# Mutational analysis of a minibinder against a Mycoplasma DnaD domain-containing protein

Target sequence: MEIIKDCWKNNKISPSKLIKLSTLSIKLNEKNEYYLSISELKGLIKNELNPIEDDFDIEKYHLFWKNFLNQQDKKELKREFKELFSKYTNVIFYLKLTRKKNVPLAMENWIKECSNQKNFNATILNGIISFVFSLLKKIPVKYLTTMCENLNNDGIHTTDQLLSHIKEVLKYERVKKNRLGLTVEEISK

Starting binder: NDDEDDPNESPLARETRRAFQRYGRSLDEAVELHDQGEAEEGFEKFERAMIRTKRDLREARRRNQ

The predicted pose of the binder on its target:
């Protein structure tokens, strides 16, 4: 509480931002029950006090996927992926991307299961979250669960493996749309 | 907008969401106090809101065991 009180009283972080960080510190316990984590809040405060980045720029993530199939330099794709998707925790990234106030129970469970039991790191999970959002304009937990199960069963856990998989998915969707004259959004409805 | 409900919400999820909505309102009031120059009172509101929300979540779990 001392670091939180100090930030509030001495304006080291604006009060509006501090309460947003406290909302982002809500986690699931082992029984899948919501809990306010003071430890997570302290971590978010420390990151805020060392601001390397400005505001969240959702267009950087959309642009990455928009240009993804046309980028032939695999090394550059891997570098960009890591820069974009290692910046935030999975909880923070989900909330910033969707502009929601809370992480649904099912989504929190998905993050915990994939990271703890299926050995996906936070960067990979953020990449998956962002890809699904770019593809569907929403983040259905059923879709994420199926995708994570398929990736795990196929032994896909590294950035290179994930990017190759997504490239094949997008090539299939592009070919199908070109033949039918439809958009991905129209097909996904 | 905090009024949107998930129609598949369990009773536990509903009580939890309502606890978070109360939390959000109390946090907004704390910021308003700070903006009015009442930084100490604002922090007390903020601290009390966190403690109450922890209690509310625990009680929601107990009621829906």

All structures and binding outcomes described here were computed by prediction, not measured.

Round 1. The F20Y/D28E variant was predicted to bind more weakly than the starting design, which remained the current lead. Y20 lay against target I26 and Y34 as F20 had, while E28 lost a marginal contact with target I19. Binder R61 also lost its hydrogen bond to the target Y34 backbone, which may have contributed.

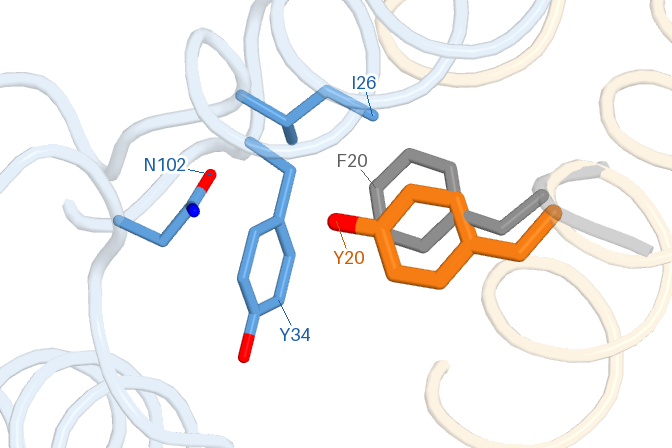
F20Y near target I26 and Y34, with the old side chain gray, the new one orange and target residues blue. These views use one predicted model apiece and draw its polar contacts as dashes; the description keeps to bonds found in a majority of the models.

Round 2. With D2E/V31F, the target was predicted to be held far more weakly, and the pair was dropped. No reliable complex emerged. D2 had made no lasting contact, whereas V31 had rested against target P15 and I19, where a phenyl ring may have been too bulky.

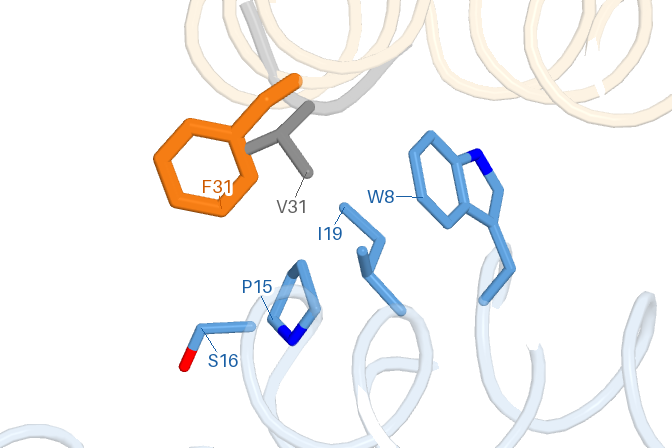
V31F near target W8, P15 and I19.

Round 3. Introduced into the current lead, H34W/F43E was a large setback for predicted binding and was rejected. The binder could not be placed with confidence. H34 had contacted target W8 and P15 and hydrogen-bonded to N11 and the W8 backbone; F43 had covered target I4, K5 and W8. Either enlarging the histidine or putting a charge on that largely nonpolar surface could have been responsible.

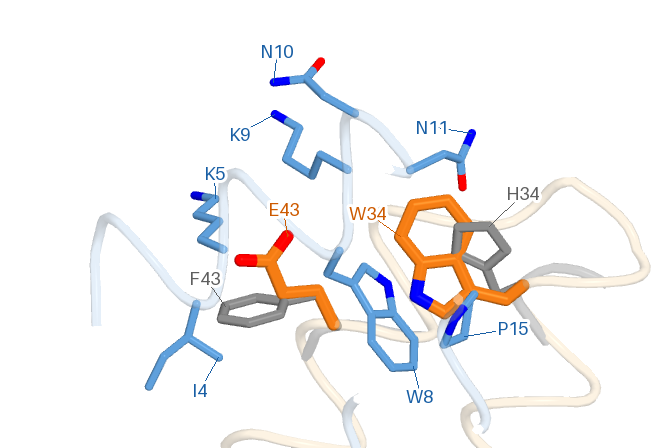
H34W/F43E overlaid on the earlier pose, near target I4, K5, W8, N11 and P15.

Round 4. The consequence of T16E/L27S was stronger predicted binding, and this variant became the current lead. E16 gave up the threonine's contact with target Y34, while S27 still touched target I19. The pose shifted: binder Y23 left target S22 and L36 to hydrogen-bond with T23, and binder F20 traded target Y34 for K27. The smaller serine may have permitted this reseating, although neither mutation was tested alone.

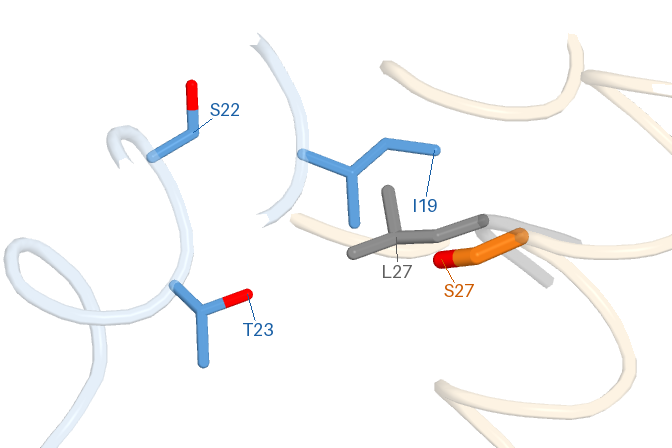
L27S near target I19, S22 and T23.

Round 5. The M50V/R61L variant bound less well than the current lead in the prediction and was discarded. V50 touched target I26, where M50 had touched S22. L61 contacted target N32 but could not reproduce the arginine's hydrogen bonds to that residue and the L28 and N29 backbone. Binder Y23 also lost target T23. These polar losses plausibly outweighed the new contacts.

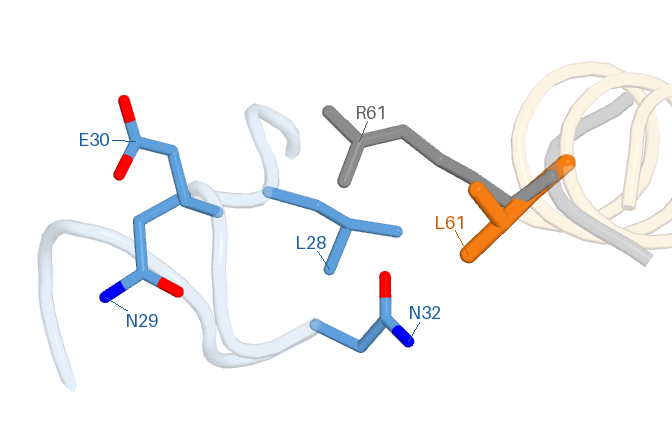
R61L near target L28, N29 and N32.

Round 6. Adopting F20R/H34K was expected to loosen the hold on the target greatly, so the current lead stood. The model found no dependable pose. F20 had lain against target I26 and K27, and H34 against target W8, N11 and P15. Flexible, positively charged chains were probably poor substitutes for one or both rings.

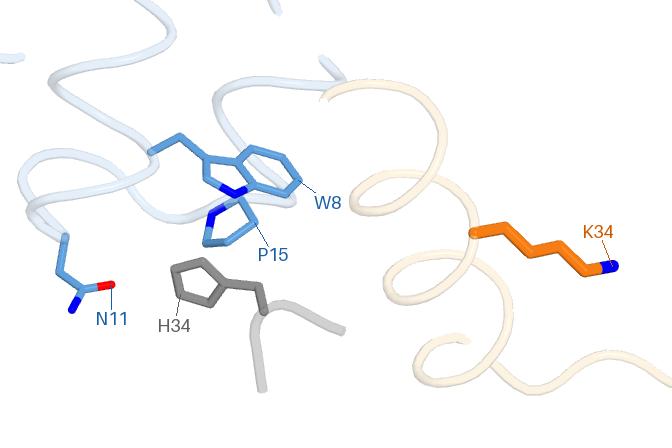
H34K overlaid on the earlier pose, near target W8, N11 and P15.

Round 7. In this binder, F43M/F46Y/R61K severely impaired predicted binding and was not kept. Placement on the target became uncertain. The mutations removed the ring covering target M1, I4, K5 and W8, added a hydroxyl to the ring beside target W8 and I19, and shortened the hydrogen-bonding side chain at 61. Their effects could not be separated.

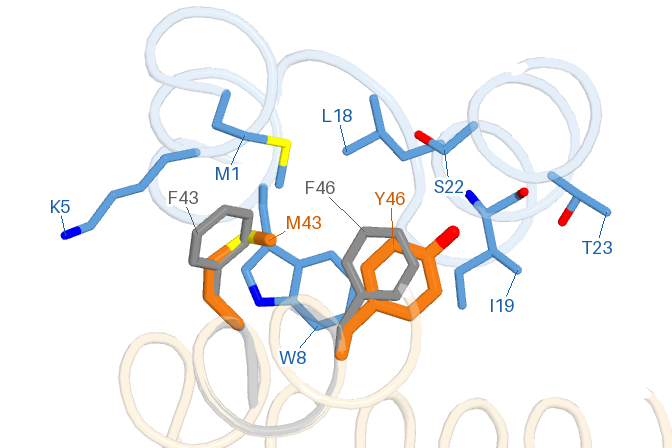
F43M/F46Y overlaid on the earlier pose, near target M1, K5, W8 and I19.

Round 8. The result of F46W/E47F/K54E was strengthened predicted binding, and all three mutations were carried forward. W46 retained target W8 and I19 and added I4, L18 and S22. F47 kept target M1 and reached I38, while position 54 moved from target I26 and Y34 to Y35 and L36. Binder Y23 returned its hydrogen bond to target S22. Broader hydrophobic coverage probably drove the gain, despite R61 losing its backbone hydrogen bonds.

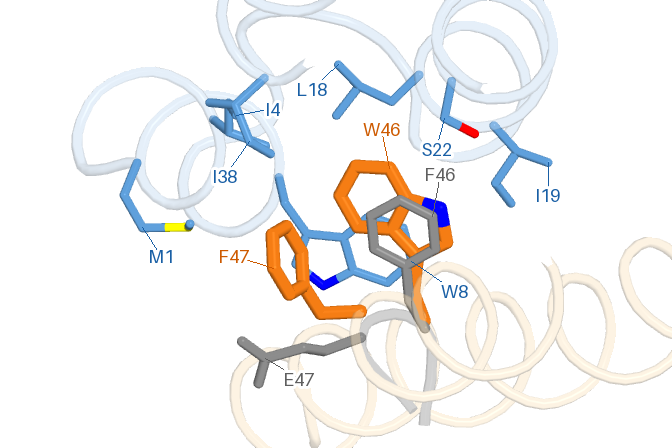
F46W/E47F near target M1, I4, W8, L18, I19 and I38, with the old binder overlaid on the new pose.

Round 9. For the A30R/R58E variant, computed binding fell far below that of the current lead, which was retained. No trustworthy arrangement was obtained. A30 had sat against target W8, possibly leaving little room for arginine. R58 had only grazed target Y34, but an effect of its charge reversal could not be excluded.

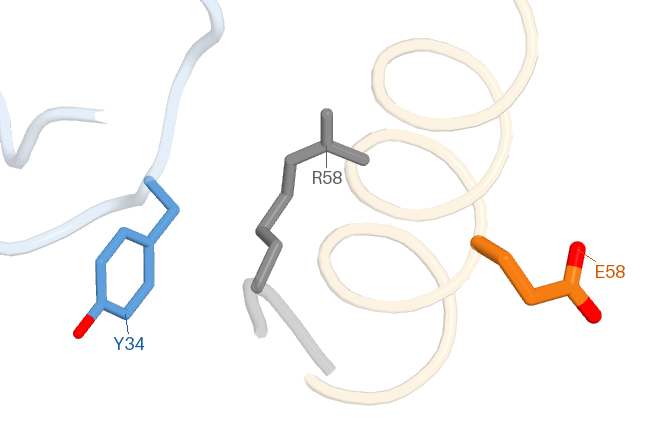
R58E overlaid on the earlier pose, near target Y34.

Round 10. With E40D/I51F, the target was predicted to be held about equally tightly, leaving the current lead unchanged. E40 had formed salt bridges with target K5 and K9; the shorter D40 paired only with K9. F51 reached target L36, which I51 had not steadily contacted, and binder E54 gained a hydrogen bond to that residue's backbone. These changes may have been minor or may have offset one another.

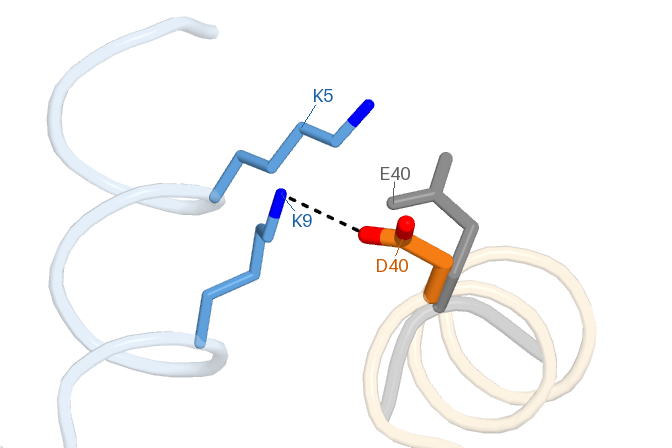
E40D near target K5 and K9.

Round 11. Introducing S27L/R58Q was a major setback for modelled binding, and the pair was set aside. The complex was no longer confidently predicted. Restoring leucine beside target I19 may have crowded the shifted pose, although the starting design had accommodated it. R58, despite its slight contact with target Y34, had now been replaced in two unfavorable variants, so the cause remained ambiguous.

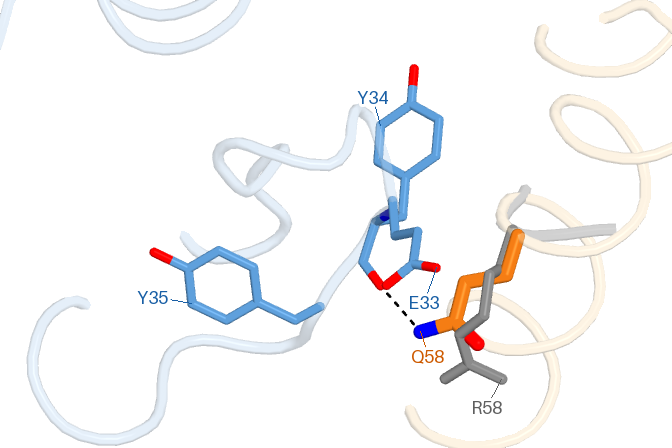
R58Q near target E33, Y34 and Y35.

Round 12. The consequence of E40D/M50L was tighter predicted binding, making this the current lead. D40 again paired with target K9 alone. L50 kept target S22 and L36 and exchanged L41 for I26; binder Y23 gained target I19, and binder L57 gained target I26. Because E40D had appeared in a neutral pair in round 10, improved packing around the branched leucine was the likelier explanation.

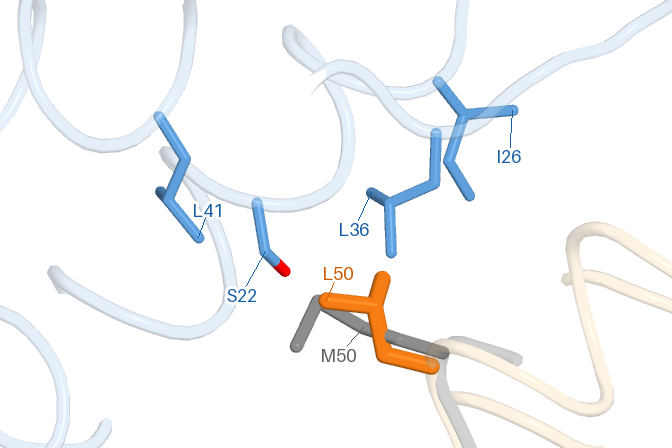
M50L near target S22, I26, L36 and L41.

Round 13. The I51F/Q65I variant was on par with the current lead in predicted binding and was not adopted. F51 turned a glancing contact with target L36 into a steady one, and position 65 engaged the target neither before nor after. Binder E54 and R61 gained hydrogen bonds to the target backbone at L36 and N32, respectively. As in round 10, extra contact here brought no evident benefit.

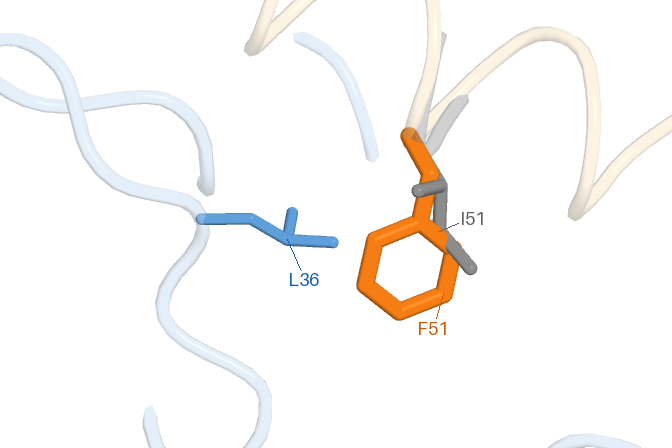
I51F near target L36.

Round 14. Adopting E16D/F43Y was predicted to weaken the hold on the target sharply, so neither mutation was retained. No convincing pose was found. E16 had by then acquired a hydrogen bond to target Y34, which aspartate may have been too short to make. Tyrosine at 43 would also have brought a hydroxyl toward the largely nonpolar surface of target M1, I4, K5 and W8.

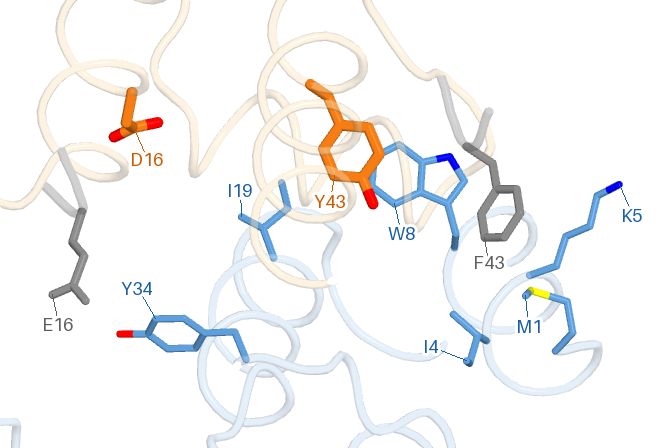
E16D/F43Y overlaid on the earlier pose, near target M1, I4, K5, W8 and Y34.

Round 15. Placed in the current lead, L50F/L57F/R61I was highly detrimental to predicted binding and was rejected. F50 exchanged target I26 for L41, F57 kept target I26 and Y34, and I61 kept target Y34 but traded L28 and N32 for E33. Binder A39 lost target K9, and binder T53 lost target I26. The larger rings may have disturbed the fit, but these contacts did not fully explain so large a loss.

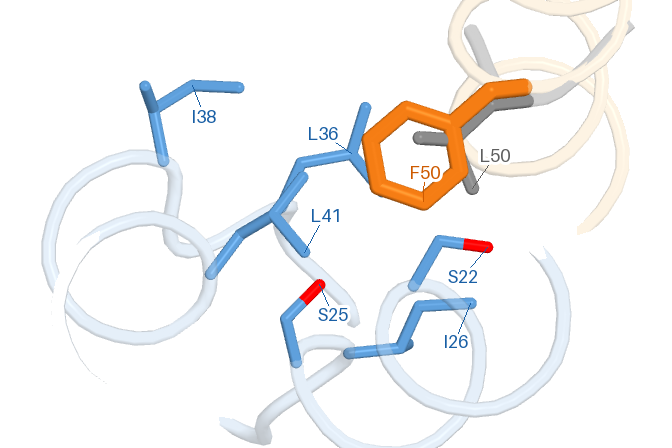
L50F near target S22, I26, L36 and L41.

Round 16. The outcome of H34F/F43Y/T53A was greatly weakened predicted binding, and the current lead was kept. The binder's position could not be reliably assigned. Phenylalanine could not supply the histidine's hydrogen bonds to target W8 and N11, Y43 repeated the added hydroxyl of round 14, and alanine shortened a side chain that had touched target I26. Any of these could have contributed.

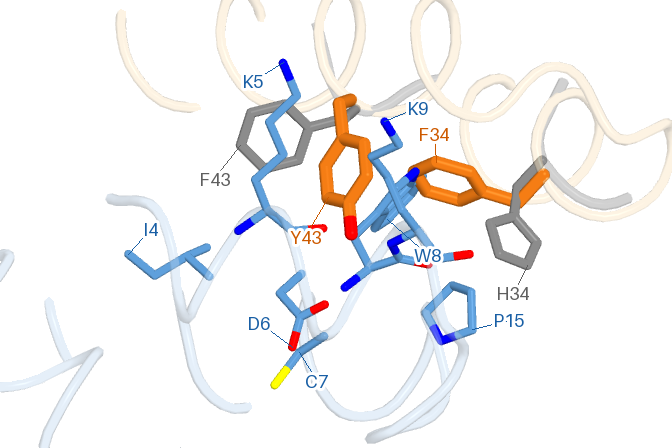
H34F/F43Y overlaid on the earlier pose, near target I4, K5, W8 and P15.

The best design was that of round 12, carrying T16E/L27S/E40D/F46W/E47F/M50L/K54E. It had a confidently modelled interface and far better predicted binding than the start.

Final binder: NDDEDDPNESPLAREERRAFQRYGRSSDEAVELHDQGEADEGFEKWFRALIRTERDLREARRRNQ

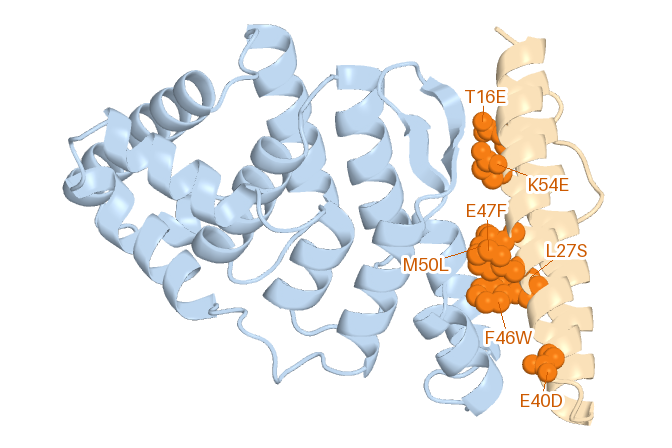
The final complex, with the target pale blue, the binder pale orange and side chains differing from the start as orange spheres.

Overall, the predictions favored aromatic coverage of the target surface formed by M1, I4, W8, L18, I19 and I38, supplied by binder F43, W46 and F47. They favored small residues at binder 27 and 30, beside target I19 and W8, and leucines at 50 and 57, against target I26, L36 and Y34. Polar contacts completed the preferred interface: binder H34 with target W8 and N11, an acid at 40 with target K9, Y23 with target S22, and E16 with target Y34. Binder E54 and R61 lay along the target strands.

Every variant replacing binder H34, F43, R58 or R61 was disfavored, as were those adding bulk at 27, 30, 31 or 57, or phenylalanine at 50. The predictions argued for avoiding these changes, although each was tested only in combination with other mutations.